Client: The target is a bacterial NADPH-dependent FMN reductase-like domain-containing protein, with this sequence: MKTLGILGSLRKDSLNRKLLNAVVKLAPEGMEVEIYDRLGKFPIFNDDLTHNPPEVVKEFKQKVRGVDALLFVSPEYNYSIPGGLKNAIDWGSRPPRDNCFDGKPAAIMGVAGRLGGTMRMQYHLRQVMVTLNMYPINKELFVREGALKFDAAGTLRDEPTRKAVEEELAALKVWTEKLSKQ

The starting design is a 66-residue minibinder: GNFPPAEGISEEERLRIYLERYLSIAGHVADAEARGADDDLAQEDRYDYEEARAQYLEYARWLRSR

In silico complex, binder last:
């Protein structure tokens, strides 16, 4: 099954980029995760333009439609979804008859440097998913104190975190398979 | 404080990790300010800077107080 891993961070040295890189390596057999990290290329959302959106938006929507499931890996800014990620969601959801997220199984994870683990971002994103008609898994993954979880090469070394990632991906795979049989 | 043990990471190594991240992001913020940038990347760097700075300083203070 194909999964698009959407990176909510724009920074080159993001902890969440390192986490998504680990996701690609930890994906179970039968699950393929493709990284999408071009959210910084999107112009600011403008609903006047959604019927003929910029090429980067068209490409994004095609990638989302072409996968079986979505995975969001994102930091938390101001207790919420980063502006760049929310902007891309706004573009992908419009026009209403062309909502590329419609019906998609999803998972969410995030890594923060401190003890919040991106928790508030994840609950805000779950609320957004309601109006997008998405189907996130119930299993939560909040990676805390992320600076300590990766080695100097950026590899996820913390064994409890590696196991939690594997369990999250397994849950997404099972959920996606269940929904495809209905 | 609120510094649970980090398995396999000494106190000195933990301090070094926090400092290196803080200084790296501080460099990105300084570059953005020199360019007058206020785009989404510059804003993301500023958020991460505040987190990394607080994490380093709080841990350094905790170590000194022991």
């Amino acid at each position: 099954m194909k999964t698009l891993g959407i990176l909510g961070s724009l920074r080159k040295d993001s902890l969440n980029r390192k986490l998504l890189n680990a996701v690609v390596k930890l994906a179970p057999e039968g699950m393929e995760v493709e990284i999408y990290d071009r959210l910084g290329k999107f112009p600011i959302f403008n609903d006047d333009l959604t019927h003929n959106p910029p090429e980067v938006v068209k490409e994004f929507k095609q990638k989302v439609r072409g996968v079986d499931a979505l995975l969001f890996v994102s930091p938390e800014y101001n207790y919420s979804i980063p502006g760049g990620l929310k902007n891309a969601i706004d573009w992908g959801s419009r026009p209403p008859r062309d909502n590329c997220f419609d019906g998609k199984p999803a998972a969410i994870m995030g890594v923060a440097g401190r003890l919040g683990g991106t928790m508030r971002m994840q609950y805000h994103l779950r609320q957004v998913m309601v109006t997008l008609n998405m189907y996130p898994i119930n299993k939560e993954l909040f990676v805390r104190e992320g600076a300590l979880k990766f080695d100097a090469a950026g590899t996820l070394r913390d064994e409890p975190t590696r196991k939690a990632v594997e369990e999250e991906l397994a849950a997404l795979k099972v959920w996606t398979e269940k929904l495809s049989k209905q | 404080g609120n510094f649970p043990p980090a398995e396999g990471i000494s106190e000195e190594e933990r301090l070094r990790i926090y400092l290196e991240r803080y200084l790296s992001i501080a460099g990105h913020v300084a570059d953005a300010e020199a360019r007058g940038a206020d785009d989404d990347l510059a804003q993301e760097d500023r958020y991460d800077y505040e987190e990394a700075r607080a994490q380093y300083l709080e841990y350094a203070r905790w170590l000194r107080s022991r």

Where does it sit?

Consultant: The binder's second helix lies across target loops carrying Ser9, Leu10, Arg11, Tyr77, Asn78, Gly113 and Arg114. Its first helix and the preceding loop meet target Glu145, Ala147 and Leu148. Every structure and outcome we discuss is a computational prediction, not a measurement.

Client: What does the swap R21W do in the first helix?

Consultant: Predicted affinity decreases. Binder Arg21 only grazes target Leu15 and Ala147, and tryptophan rests more fully against both. However, binder Tyr18, Glu44 and Asp45 each give up a contact, suggesting that the bulky ring unsettles the fit elsewhere.

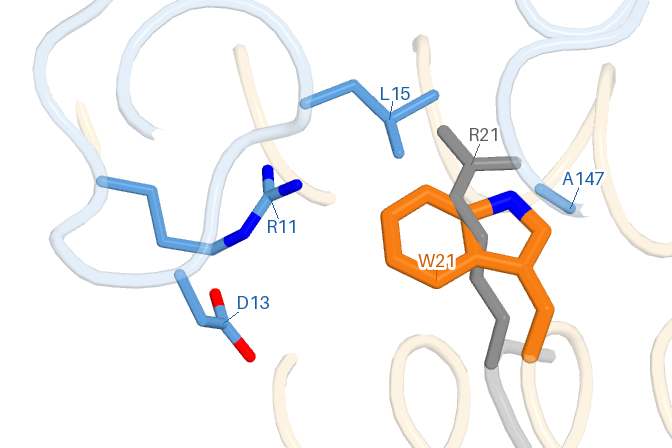
R21W near target Arg11, Asp13, Leu15 and Ala147, with the old side chain gray, the new one orange and target residues blue. These views use one predicted model apiece and draw its polar contacts as dashes; the text goes by what most predictions agree on, which may be fewer bonds.

Client: What about Y47E, in the second helix?

Consultant: The predicted effect is strongly negative. Binder Tyr47 lies against target Tyr77 and Asn78 and hydrogen-bonds to the latter. With glutamate, the binder has no reliable placement, probably because a small, charged group cannot replace the aromatic surface.

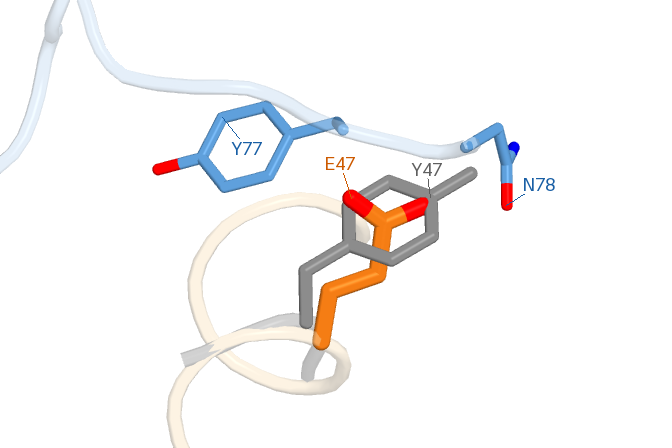
Y47E overlaid on the earlier design's pose, with target Tyr77 and Asn78.

Client: And I25L, in the first helix?

Consultant: This candidate outperforms the start in silico and becomes the working design. Binder Ile25 leans on target Arg11, which leucine only brushes, while binder Arg21 settles against target Leu15. The contacts don't clearly explain the gain, though leucine generally suits a helix better than isoleucine does.

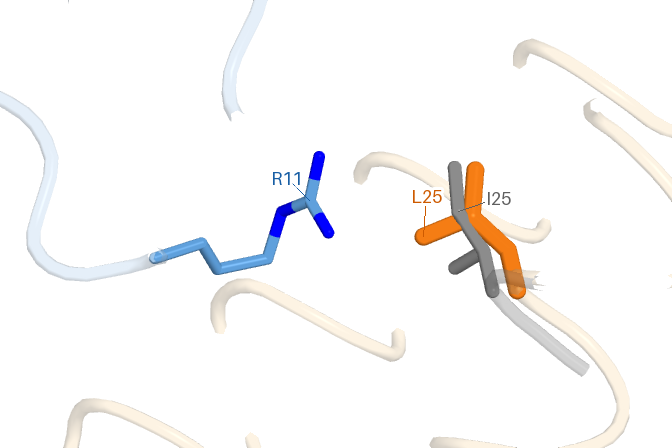
I25L beside target Arg11.

Client: How does P4R fare in the opening loop?

Consultant: It is predicted to bind far more weakly. Binder Pro4 merely skims target Glu145, and the arginine candidate finds no dependable pose. So light a contact explains little, but proline's rigidity may help shape the loop.

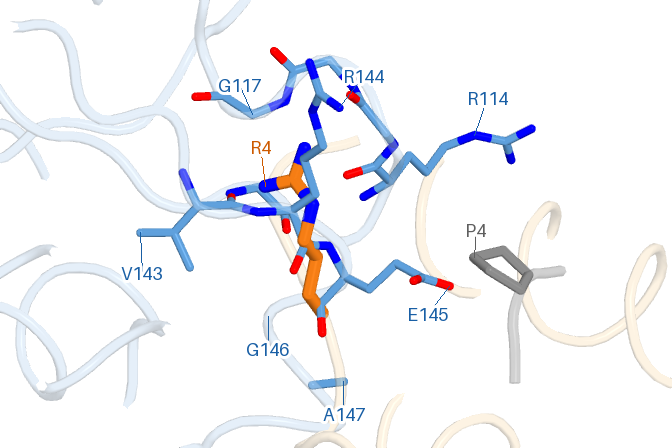
P4R overlaid on the earlier design's pose, near target Arg114, Leu115 and Glu145.

Client: What happens with E58V, late in the second helix?

Consultant: Predicted affinity falls. Binder Glu58 forms a salt bridge with target Arg114, whereas valine, short and uncharged, keeps no lasting contact. New contacts from binder Ala6 and Leu25 apparently don't compensate.

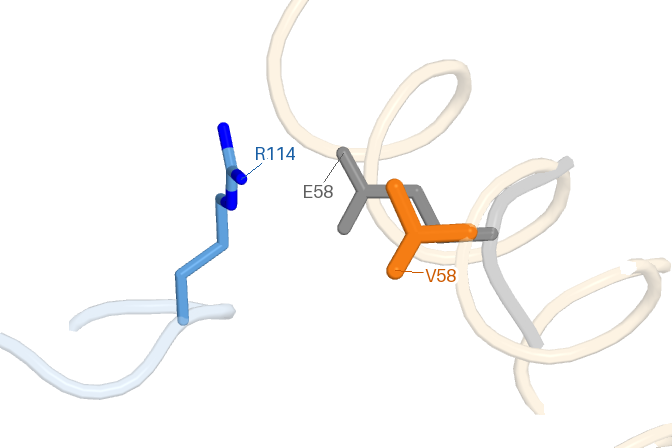
E58V beside target Arg114.

Client: And E51Q, in the same helix?

Consultant: It underperforms badly in silico. Binder Glu51 nestles against target Gly113 and Arg114 and hydrogen-bonds to their backbone. Glutamine has almost the same shape, yet no convincing pose emerges. The likely need is for a charged carboxylate, a strong acceptor for backbone NH groups.

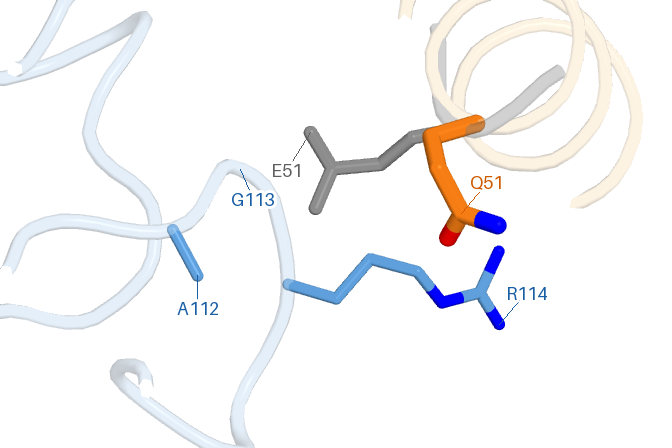
E51Q overlaid on the earlier design's pose, with target Ala112, Gly113 and Arg114.

Client: What does Y18F do in the first helix?

Consultant: It is expected to be a weaker binder. Phenylalanine covers target Ala147 and Leu148 just as binder Tyr18 does, and no contact is lost. The contacts therefore leave the cost of removing the hydroxyl unexplained.

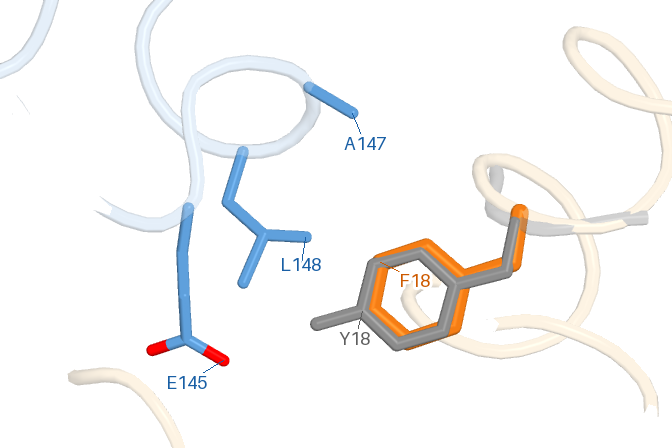
Y18F with target Glu145, Ala147 and Leu148.

Client: How about L25V?

Consultant: The predicted effect is negative. Both side chains only brush target Arg11, and hydrogen bonds shift elsewhere, with binder Glu44 replacing Asp48 as the partner of target Tyr77. Valine, like the original isoleucine, branches close to the backbone, so leucine's advantage may lie in supporting the helix.

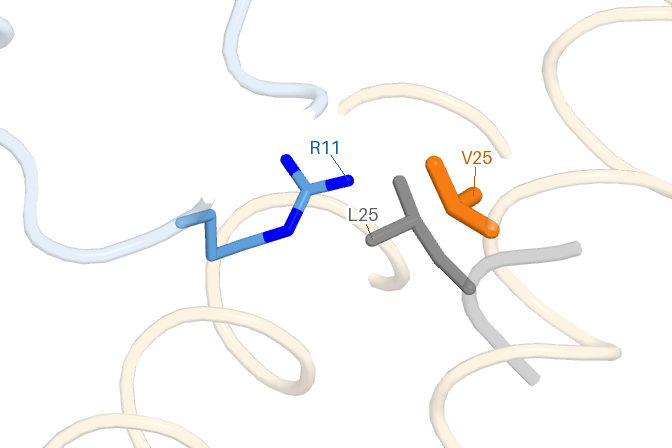
L25V beside target Arg11.

Client: What comes of E44F, in the second helix?

Consultant: Predicted affinity drops sharply. Binder Glu44 fits against target Ser9, Leu10, Arg11 and Tyr77, hydrogen-bonding to the backbone of Leu10 and Arg11. The phenylalanine candidate cannot be placed with any certainty, perhaps because its side chain offers this polar pocket no hydrogen bond.

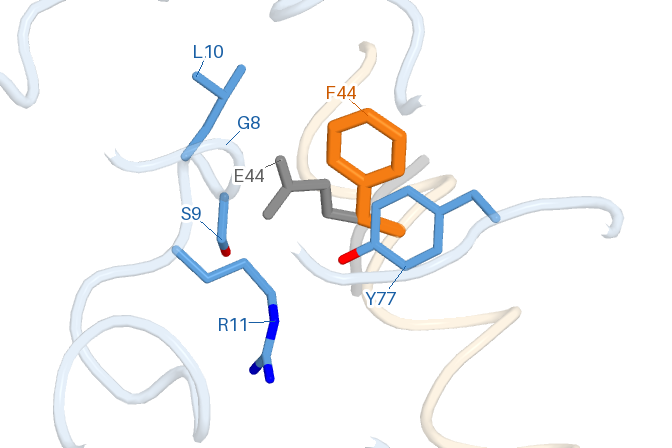
E44F with target Gly8, Ser9, Leu10, Arg11 and Tyr77.

Client: And D48N, one helical turn along?

Consultant: That candidate is predicted to bind more weakly. Binder Asp48 makes a salt bridge with target Arg11 and a hydrogen bond with target Tyr77. Asparagine loses both and just grazes Tyr77. Since the two side chains are similar in size, the missing charge is the probable cause.

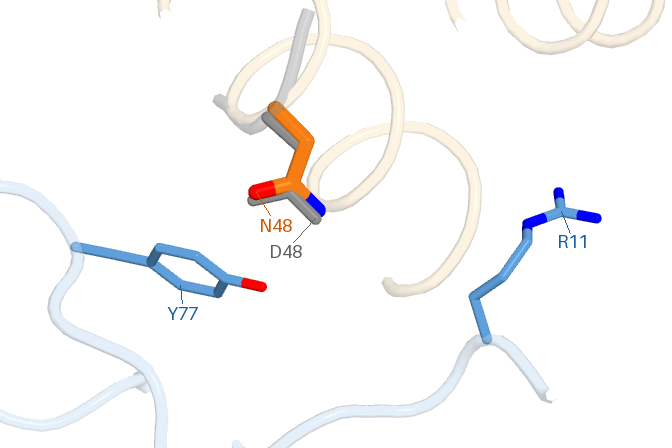
D48N with target Arg11 and Tyr77.

Client: What about L41F, earlier in that helix?

Consultant: It is expected to be a much weaker binder. Binder Leu41 rests against target Leu10 and Arg11, but phenylalanine keeps only Leu10. The flat ring may fit this spot poorly, although that loss hardly explains so large a drop.

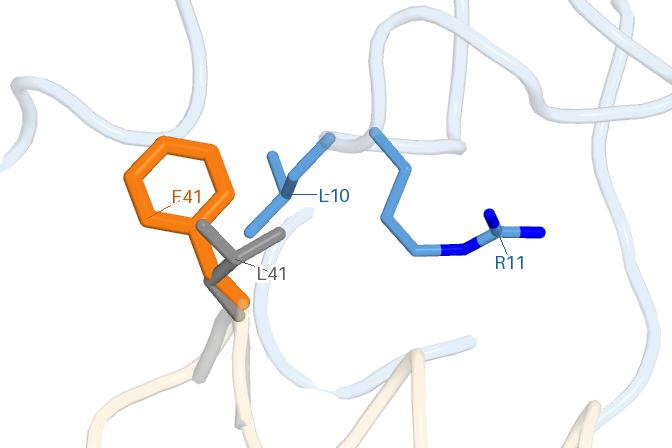
L41F with target Leu10 and Arg11.

Client: How does E51R fare?

Consultant: The predicted effect is heavily negative. The hold of binder Glu51 on target Gly113 and Arg114 gives way to no trustworthy pose. Arginine is a poor partner for backbone NH groups and would bring positive charge toward Arg114, which again points to a need for the carboxylate.

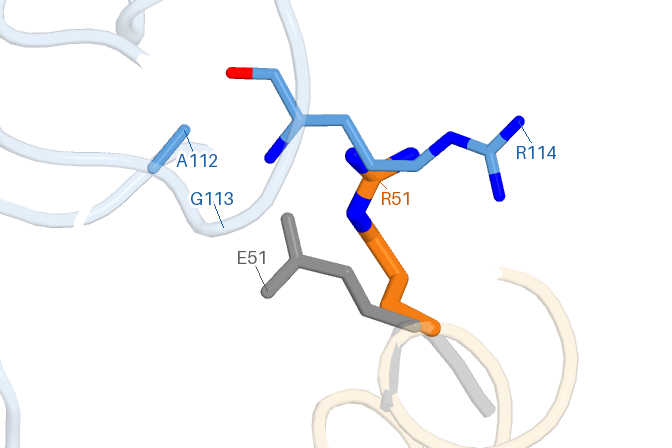
E51R overlaid on the earlier design's pose, with target Ala112, Gly113 and Arg114.

Client: And Q55V, a turn further on?

Consultant: Predicted affinity increases, and the swap joins I25L in the working design. Binder Gln55 hydrogen-bonds to the backbone of target Gly113. Valine instead sits against target Arg114, and binder Pro4 gains contact with target Leu115. Compact nonpolar packing seems worth more here than the hydrogen bond.

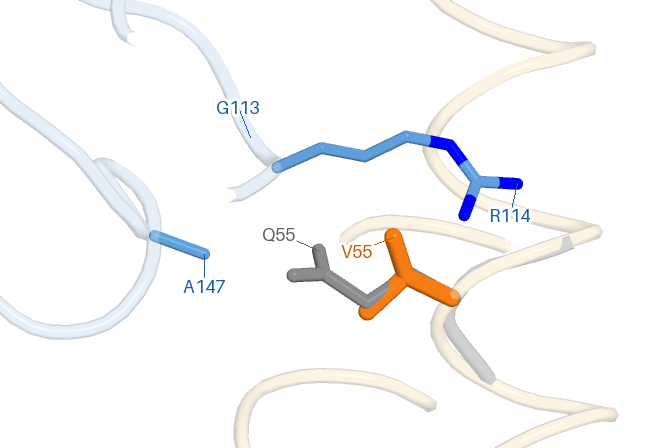
Q55V with target Gly113, Arg114 and Ala147.

Client: What does A6K do in the opening loop?

Consultant: It underperforms the working design in silico. Binder Ala6 hardly reaches target Leu148, while lysine lies against it and forms a salt bridge with target Asp158. But binder Pro4 loses target Leu115. An exposed salt bridge often contributes little, and this one may come at the cost of the loop's fit.

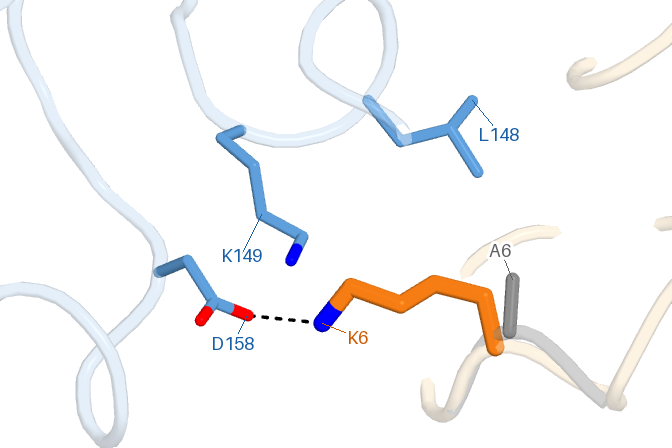
A6K with target Leu148, Lys149 and Asp158.

Client: What happens with L41W?

Consultant: Predicted affinity decreases. Tryptophan touches target Leu10 and Gly40 and hydrogen-bonds to the Leu10 backbone, which may be why it costs less than phenylalanine. Both rings lose the contact that binder Leu41 makes with target Arg11, so leucine's shape appears to suit the spot best.

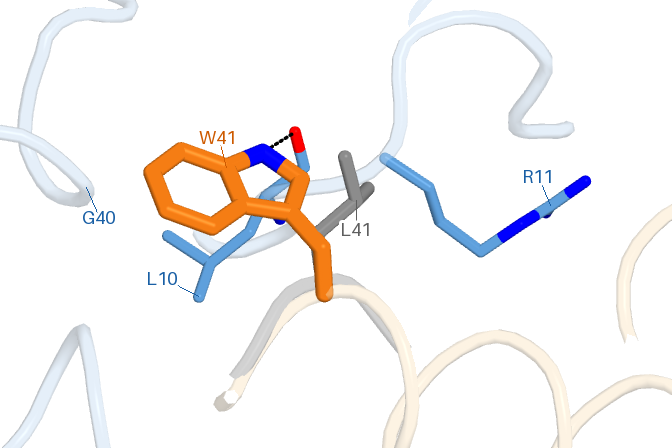
L41W with target Leu10, Arg11 and Gly40.

Client: And D40L, next door?

Consultant: This candidate is predicted to bind more tightly, so the working design takes the swap. Binder Asp40 skims target Leu10, and leucine lightly touches both Leu10 and target Gly84. Binder Glu44 also trades its hydrogen bond to the target Arg11 backbone for one to target Ser9. The contacts are faint, but removing a charge beside hydrophobic Leu10 plausibly helps.

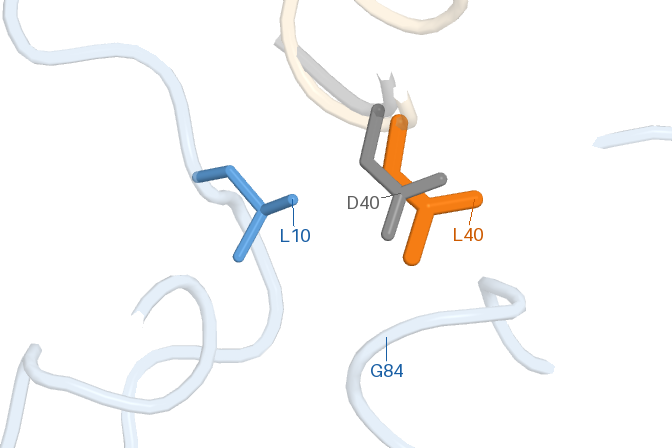
D40L with target Leu10 and Gly84.

Client: How about E51V?

Consultant: Predicted affinity falls steeply. Binder Glu51 hydrogen-bonds to the target Gly113 backbone and lies against Arg114, whereas valine only grazes Arg114. Neutral polar, positive and hydrophobic replacements all fare badly here, and what they share is the lack of a carboxylate.

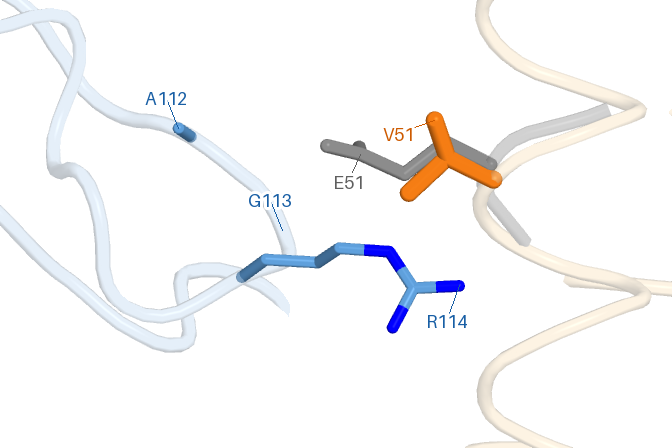
E51V with target Ala112, Gly113 and Arg114.

Client: What does E44Y do?

Consultant: Predicted affinity is essentially unchanged, and the working design keeps Glu44. Tyrosine gives up glutamate's hydrogen bonds to target Ser9 and Leu10, but contacts target Leu10, Tyr77 and Pro82 and hydrogen-bonds to the target Gly84 backbone. Binder Asp48 loses its salt bridge with target Arg11, so gains and losses may cancel. The hydroxyl could explain the contrast with phenylalanine, though that swap sits in an earlier design.

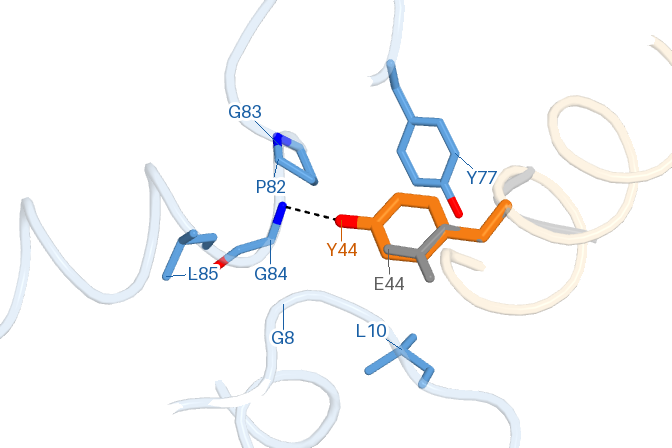
E44Y with target Leu10, Tyr77, Pro82 and Gly84 among the surrounding residues.

Client: Which design comes out best overall?

Consultant: The one carrying I25L/D40L/Q55V. It is expected to be a much stronger binder than the start, and its interface is modelled with confidence.

Its sequence is: GNFPPAEGISEEERLRIYLERYLSLAGHVADAEARGADDLLAQEDRYDYEEARAVYLEYARWLRSR

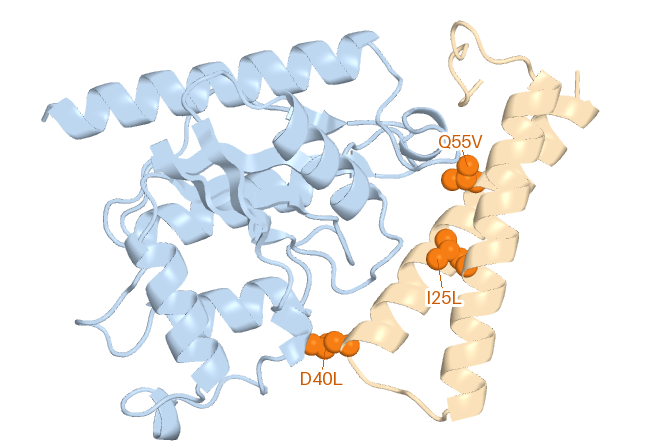
The whole final complex, with the target pale blue, the binder pale orange and the side chains that differ from the start as orange spheres.

Client: So what does this target want from a binder?

Consultant: The predictions favor an acidic face on the binder's second helix. Glu51 against the target Gly113 backbone tolerates none of the swaps tried. Binder Asp48 and Glu58 pair with target Arg11 and Arg114, respectively, and removing either acid lowers predicted affinity. Binder Asp45 also pairs with Arg11, but is untested. Position 44 appears to need a side chain that can hydrogen-bond to the target, with glutamate and tyrosine about equal.

Around these, the predictions favor binder Tyr47 against target Tyr77 and Asn78, Leu41 against target Leu10 and Arg11, and Tyr18 over target Ala147 and Leu148. They also prefer modest nonpolar side chains at the edges: leucine at binder positions 25 and 40, valine at 55, and the original Pro4 and Ala6 in the loop.

They argue against removing those acids at 48, 51 and 58, and against phenylalanine at 18 or 44, large rings at 21 or 41, glutamate at 47, and long positive side chains at 4 or 6. An added contact is no guarantee of tighter predicted binding, so check what each swap costs elsewhere in the interface.